Shaping a nanobody against FAM136A

The target was protein FAM136A from flowering plants (Mesangiospermae). Its site was a helical surface mixing hydrophobic side chains with polar and charged ones, and the binder was a 126-residue nanobody. All structures and changes in binding described here were predicted rather than measured.

Target sequence: MDHAGSMEERIVADRIRKKLEEVNVAAHKHLEGVQDHVNFTLQKEYFKCAHDCFDRRRTQEGITSCVENCGVPALSANNVVETEMAKFQERLNRSLMVCQDKFEAAKLQKMKTDATNELESCVNRSIDDSIRVLPHLVEQIKSTINMK

Starting nanobody: EVQLVESGGGLVQPGGSLRLSCAASGRISVIFAMAWYRQAPGKGRELVAGITLAGRTAYADSVKGRFTISRDNAKNTLYLQMNSLRPEDTAVYYCAASADLDLDLDSASESDWDYWGQGTLVTVSS

A model of the two together, with the target as the first chain:
């Protein structure tokens, strides 16, 4: 194996890895407010709702059913977040599949060095485009779960 | 950082079936390739099957036609459907993952994988 070529490919691979991590960092940052809302605000509302379920006019089964229903808003919010982030991941994966397909095709036709640089460019574009969507996706999530 | 957690191992009779799962924990992450490796007692780790983000697969000759690898790219979850199990399939099965878009499944070695699970034991015995 050519040490100089291997080192150059490793450098590009490391840059690609760092770029891929940027979307993870950005997603975490944009979701902080939503996660806080679910973990604090909706949880507080759950306990307040559950407190009111304890009424002498209810059977024990009725109290249990009432308490279970109090958890629906938090569960629903978590499901919305999970669903929308899965869709985001799928869109990103499809964009990167195109990059992977182009890379494989380029290897069949020309030198690997050119293919690797084109791969990096494709990945950079895909990641940057995905990060630009994140604030808008999070606003959609906030609207769906009735955050301000 | 990606953490991999395997499940689905157990004791099964020869000819039986098992389905292994491997969940990648954490936030949004891009995993371009995933694989199952196995290690029998006193042996080295060997590739069982691998799959890329685009869906290209590779299988060890010893499992072709019996095992099927698949993944859910949205959840970064890897599966291995193992049918027609034999005693020689007894091993600890490990999930592996790589963030390298240019990983070649046909030439990958153990050192090419960035993340490894702790393993799940599969025992095929009467």
């Amino acid at each position: 194996m050519d040490h100089a070529g291997s080192m150059e490919e490793r450098i590009v691979a490391d840059r690609i890895r760092k770029k891929l991590e940027e979307v993870n960092v950005a997603a975490h940052k944009h979701l902080e407010g939503v996660q806080d809302h679910v973990n604090f605000t909706l949880q507080k509302e759950y306990f307040k709702c559950a407190h009111d379920c304890f009424d002498r006019r209810r059977t024990q089964e009725g109290i249990t059913s009432c308490v279970e229903n109090c958890g629906v808003p938090a569960l629903s919010a978590n499901n919305v977040v999970e669903t929308e982030m899965a869709k985001f991941q799928e869109r990103l994966n499809r964009s990167l599949m195109v990059c992977q397909d182009k890379f494989e095709a380029a290897k069949l036709q020309k030198m690997k060095t050119d293919a690797t640089n084109e791969l990096e460019s494709c990945v950079n574009r895909s990641i940057d485009d995905s990060i630009r969507v994140l604030p808008h996706l999070v606003e959609q999530i906030k609207s769906t779960i009735n955050m301000k | 950082e990606v953490q991999l957690v395997e499940s689905g191992g157990g004791l099964v009779q020869p000819g039986g079936s098992l389905r292994l799962s491997c969940a990648a924990s954490g936030r949004i992450s891009v995993i371009f390739a995933m694989a199952w490796y196995r290690q029998a007692p006193g042996k080295g780790r060997e590739l069982v099957a691998g799959i890329t983000l685009a869906g290209r697969t590779a299988y060890a000759d010893s499992v072709k036609g019996r095992f099927t690898i698949s993944r859910d790219n949205a959840k970064n979850t890897l599966y291995l459907q193992m049918n027609s199990l034999r005693p020689e399939d007894t091993a600890v099965y490990y999930c592996a993952a790589s963030a390298d878009l240019d990983l070649d499944l046909d030439s990958a070695s153990e050192s090419d994988w960035d993340y490894w699970g702790q393993g799940t034991l599969v025992t095929v015995s009467s």

Numbering runs sequentially along each chain, without an antibody scheme. Initially, the binder's CDR1 loop lay across target L20, F88 and L92, CDR2 sat by target M97 and Q100, and CDR3 reached target R17, F103 and L119. Each variant was built on the best design so far and compared with it.

The first variant changed L to N at position 53 in CDR2, and predicted affinity decreased. Leucine had rested against target N93, L96 and M97, while the asparagine variant could not be placed reliably. A polar amide probably suited this largely greasy patch poorly. Leucine stayed.

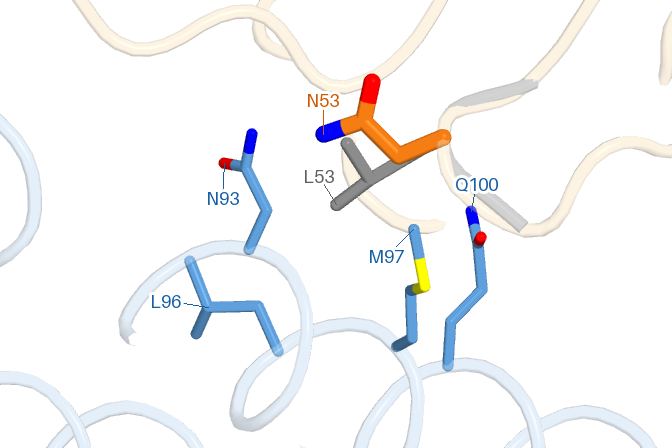
L to N at position 53, overlaid on the earlier pose, with the old side chain gray, the new one orange and target N93, L96, M97 and Q100 blue. Each close-up shows one of several predicted models, with close polar atoms joined by dashes; only those that persist from model to model count as bonds in the text.

Substituting L to Y at position 53 weakened the modelled association and was dropped. The binding arrangement again became uncertain. Tyrosine offers ample nonpolar surface, so leucine's size and shape may also have mattered beside target L96 and M97.

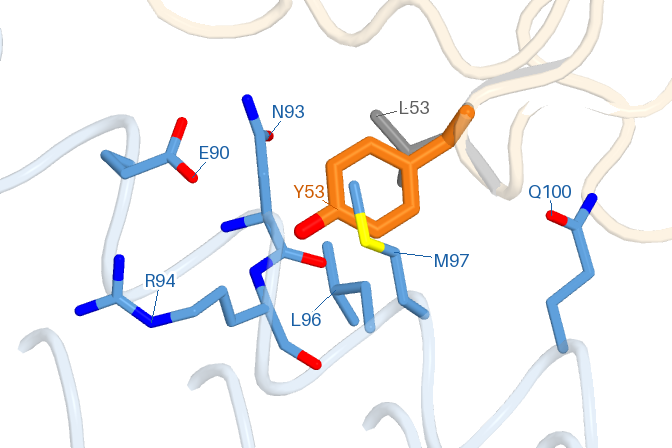
L to Y at position 53, overlaid on the earlier pose, near target N93, L96 and M97.

Changing T to S at position 52 in CDR2 left predicted binding about as it was. Threonine had only grazed target Q100, and serine made no lasting contact, so there was apparently little to lose. A salt bridge appeared between binder D102 and target K107, but the variant was not kept.

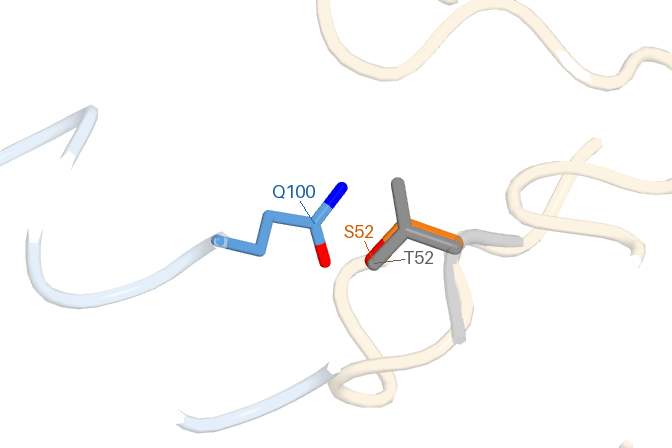
T to S at position 52, beside target Q100.

Together, R to K at position 56 in CDR2 and D to Q at position 114 in CDR3 were neutral for computed binding and were not adopted. Neither side chain at 56 engaged the target steadily. Glutamine at 114 gave up a salt bridge to target R17, suggesting that this charge pair contributed little.

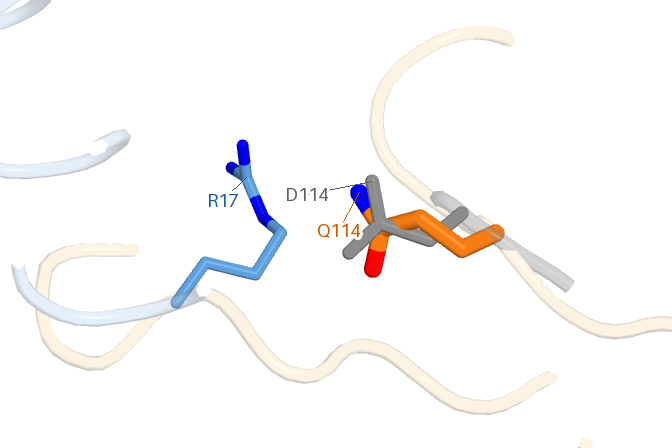
D to Q at position 114, beside target R17.

Modelling suggested that, with R to Q at position 27 in CDR1, the binder retained its affinity. Glutamine lay against target H28 as arginine had, and added a hydrogen bond to it. Such bonds compete with water, which may explain the lack of benefit. Arginine stayed.

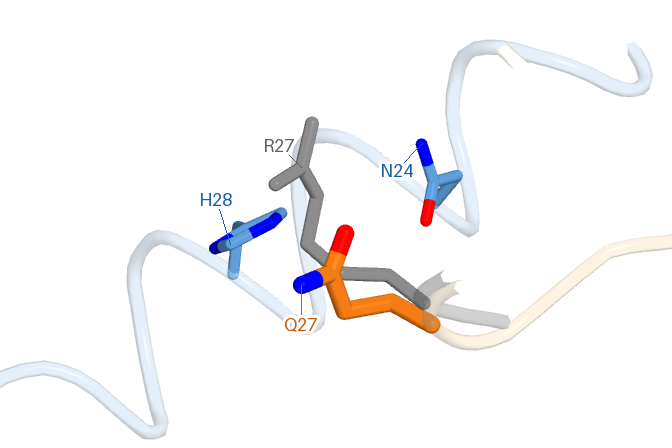
R to Q at position 27, near target N24 and H28.

A variant combined S to P at position 29 in CDR1 with A to S at position 54 in CDR2, and its predicted affinity roughly matched the best design so far. The positions preserved their backbone hydrogen bonds to target Q89 and Q100, respectively. Serine added a bond to Q100, while binder V30 lost touch with target L96. Neither substitution was kept.

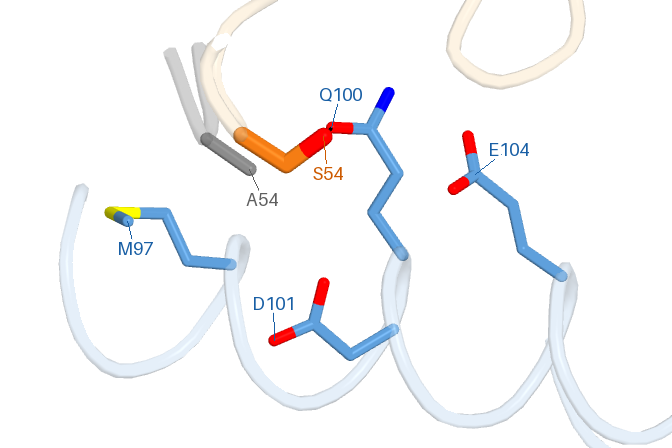
A to S at position 54, near target M97, Q100, D101 and E104.

Substituting D to P at position 100 in CDR3 did not appreciably alter the modelled association. The salt bridge to target R17 disappeared, as did the backbone hydrogen bond between binder L101 and target Q100. Pairing with R17 again looked dispensable, and the starting design remained in place.

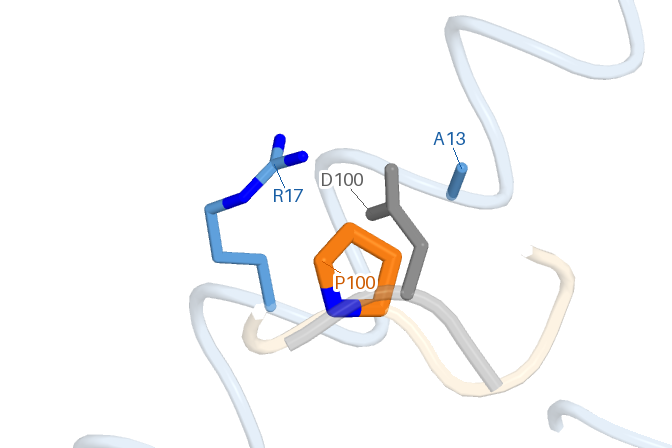
D to P at position 100, near target A13 and R17.

Changing L to P at position 101 in CDR3 strengthened predicted binding. Proline preserved leucine's contact with target L119 and its backbone hydrogen bond to target Q100, but leaned on target I16 instead of Q100. Its ring may have suited these hydrophobic neighbours while stiffening the loop. This became the best design so far.

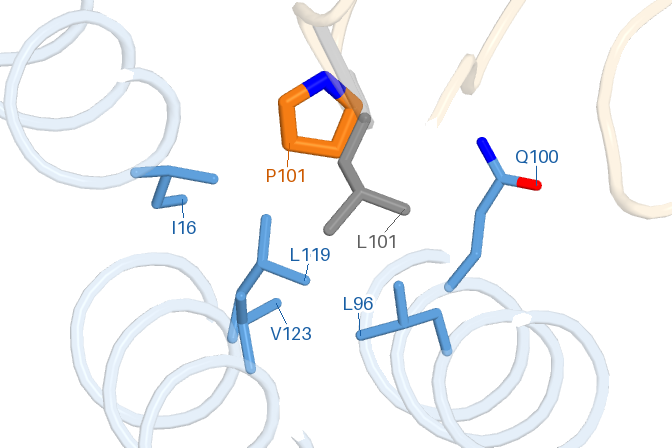
L to P at position 101, near target I16, Q100 and L119.

Introduced into this binder, F to L at position 32 in CDR1 was a large setback for computed binding. Phenylalanine had nestled against target L20, L96 and Q100, whereas leucine yielded no dependable arrangement. Hydrophobicity alone was apparently insufficient without the broad ring, which was retained.

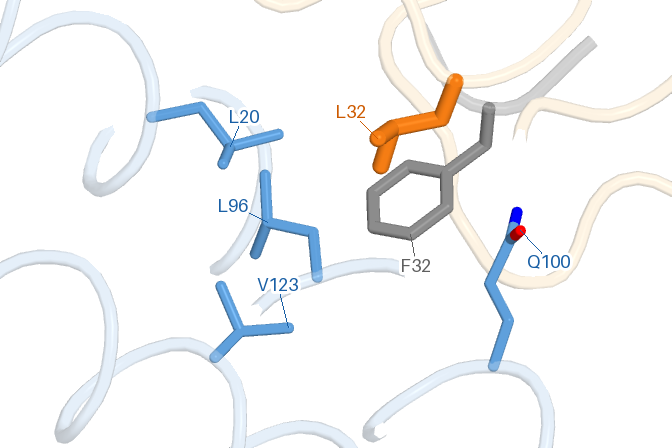
F to L at position 32, near target L20, L96, Q100 and V123.

Modelling suggested that, with L to H at position 53 and D to Y at position 100, the binder lost affinity. It shifted on the target, and histidine met target M97 and Q100 but lost leucine's contacts with N93 and L96. Tyrosine settled against target A13, which aspartate had only brushed. Earlier results made position 53 the likelier cause, though the pair could not be separated. Both were discarded.

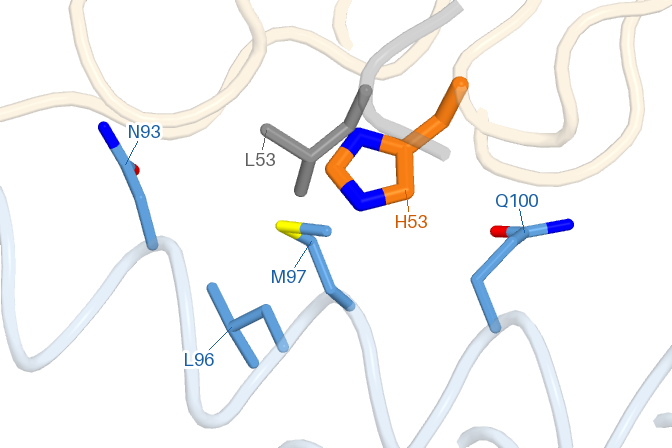
L to H at position 53, near target N93, L96, M97 and Q100.

Another variant changed D to F at position 102 in CDR3, and predicted affinity increased. Aspartate had touched target F103 and paired with K107, but also sat near the target's negatively charged E9 and E104. Phenylalanine spread across target E9, V12, A13, F103, T116 and L119. Broader packing and relief from repulsion probably outweighed the lost salt bridge. The substitution was carried forward.

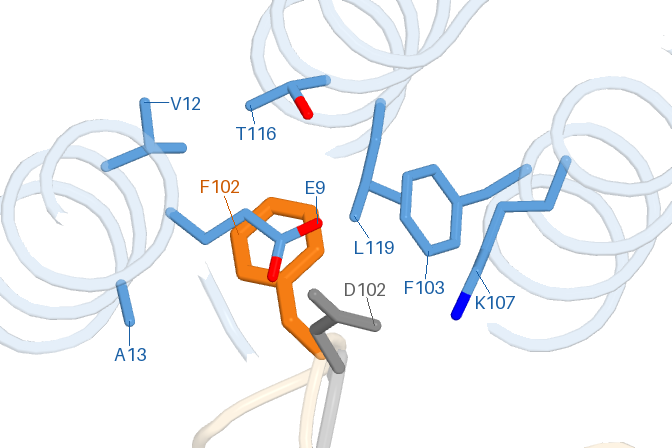
D to F at position 102, near target E9, V12, F103, K107 and L119.

Combining T to L at position 52 with A to Q at position 99 in CDR3 strengthened the modelled association. Both old side chains had scarcely reached the target. Leucine now lay against target Q100 and E104, glutamine met target L20, and binder R56 formed a salt bridge with target E104. Longer side chains plausibly filled gaps, although neither could be credited alone. Both were kept.

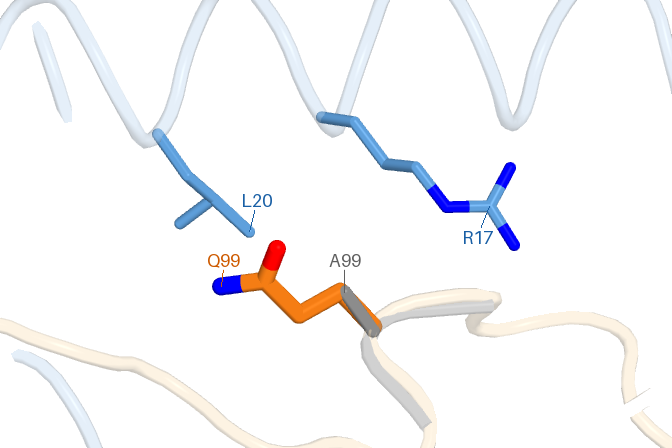
A to Q at position 99, near target R17 and L20.

Changing F to N at position 32 greatly weakened predicted binding. Asparagine only skimmed target Q100, losing the backbone hydrogen bond there and the contact with target L96. Binder L52 and L53 also lost packing, suggesting that the ring helped seat CDR2. Phenylalanine stayed.

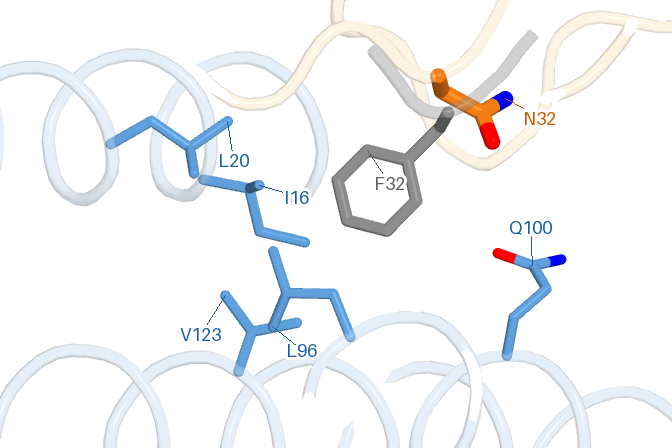
F to N at position 32, near target L20, L96 and Q100.

Introduced into the best design so far, F to M at position 102 was neutral for computed binding. Methionine covered the same target residues, including V12, F103 and L119, so this patch seemed to need hydrophobic bulk more than aromaticity. Phenylalanine was retained.

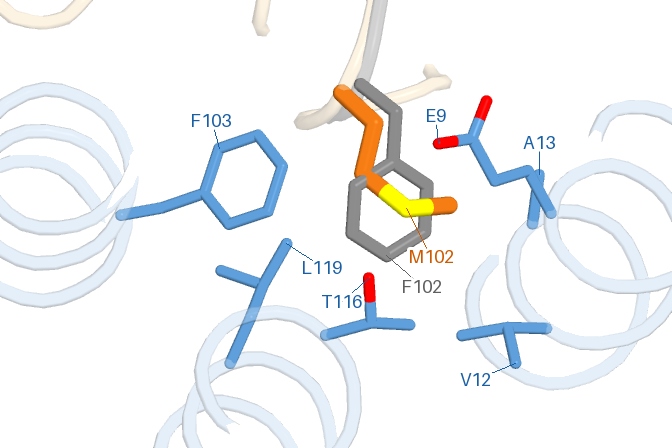
F to M at position 102, near target V12, A13, F103 and L119.

Modelling suggested that, with L to T at position 52 and F to S at position 102, the binder lost affinity. Threonine gave up target E104 and hardly reached Q100, while serine held only target F103. Both smaller side chains surrendered packing, so either could have contributed. Neither was kept.

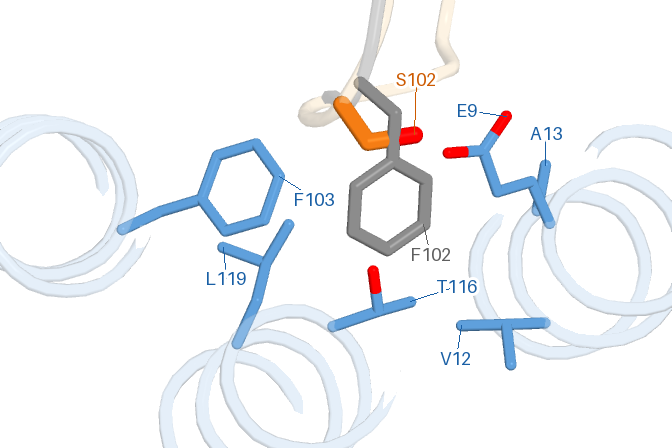
F to S at position 102, near target V12, A13, F103 and L119.

A variant paired V to E at position 30 in CDR1 with A to M at position 54, and predicted affinity decreased sharply. No trustworthy placement emerged. Valine had sat among target L20, L92 and L96, an unfriendly setting for a charge, while alanine had fitted against target Q100 and D101, where methionine may have been too large. The cause remained unresolved, and both were dropped.

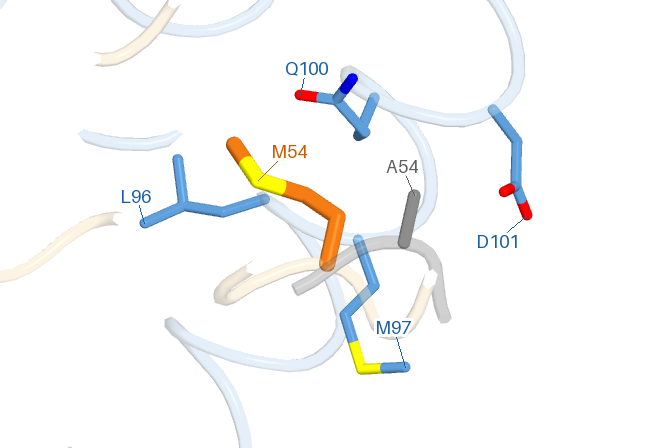
A to M at position 54, near target L96, M97, Q100 and D101.

The best design overall carried T to L at position 52, A to Q at position 99, L to P at position 101 and D to F at position 102. Its predicted binding was far better than that of the start, and its interface was modelled with confidence.

Final nanobody: EVQLVESGGGLVQPGGSLRLSCAASGRISVIFAMAWYRQAPGKGRELVAGILLAGRTAYADSVKGRFTISRDNAKNTLYLQMNSLRPEDTAVYYCAASQDPFLDLDSASESDWDYWGQGTLVTVSS

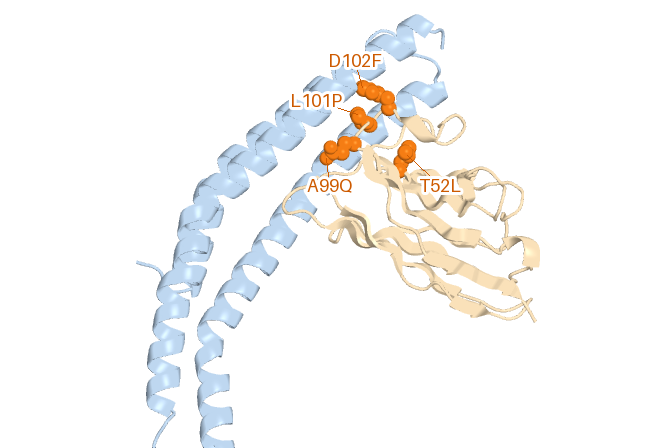
The whole final complex, with the target pale blue, the binder pale orange and the substituted side chains as orange spheres.

For this target, the predictions favored well-fitted hydrophobic contact. On the binder, that meant phenylalanine at 32 and leucine at 53 around target L96, proline at 101 against target I16 and L119, and a large nonpolar side chain, phenylalanine or methionine, at 102. Leucine at 52 and glutamine at 99 were favored as a pair. Less certainly, position 30 suited a nonpolar residue and position 54 a small one.

Extra hydrogen bonds and individual salt bridges to target R17 made little computed difference. The predictions argued against replacing the ring at binder position 32 with something smaller, putting polar or aromatic residues at 53, leaving a short polar or acidic residue at 102, or combining a charge at 30 with bulk at 54.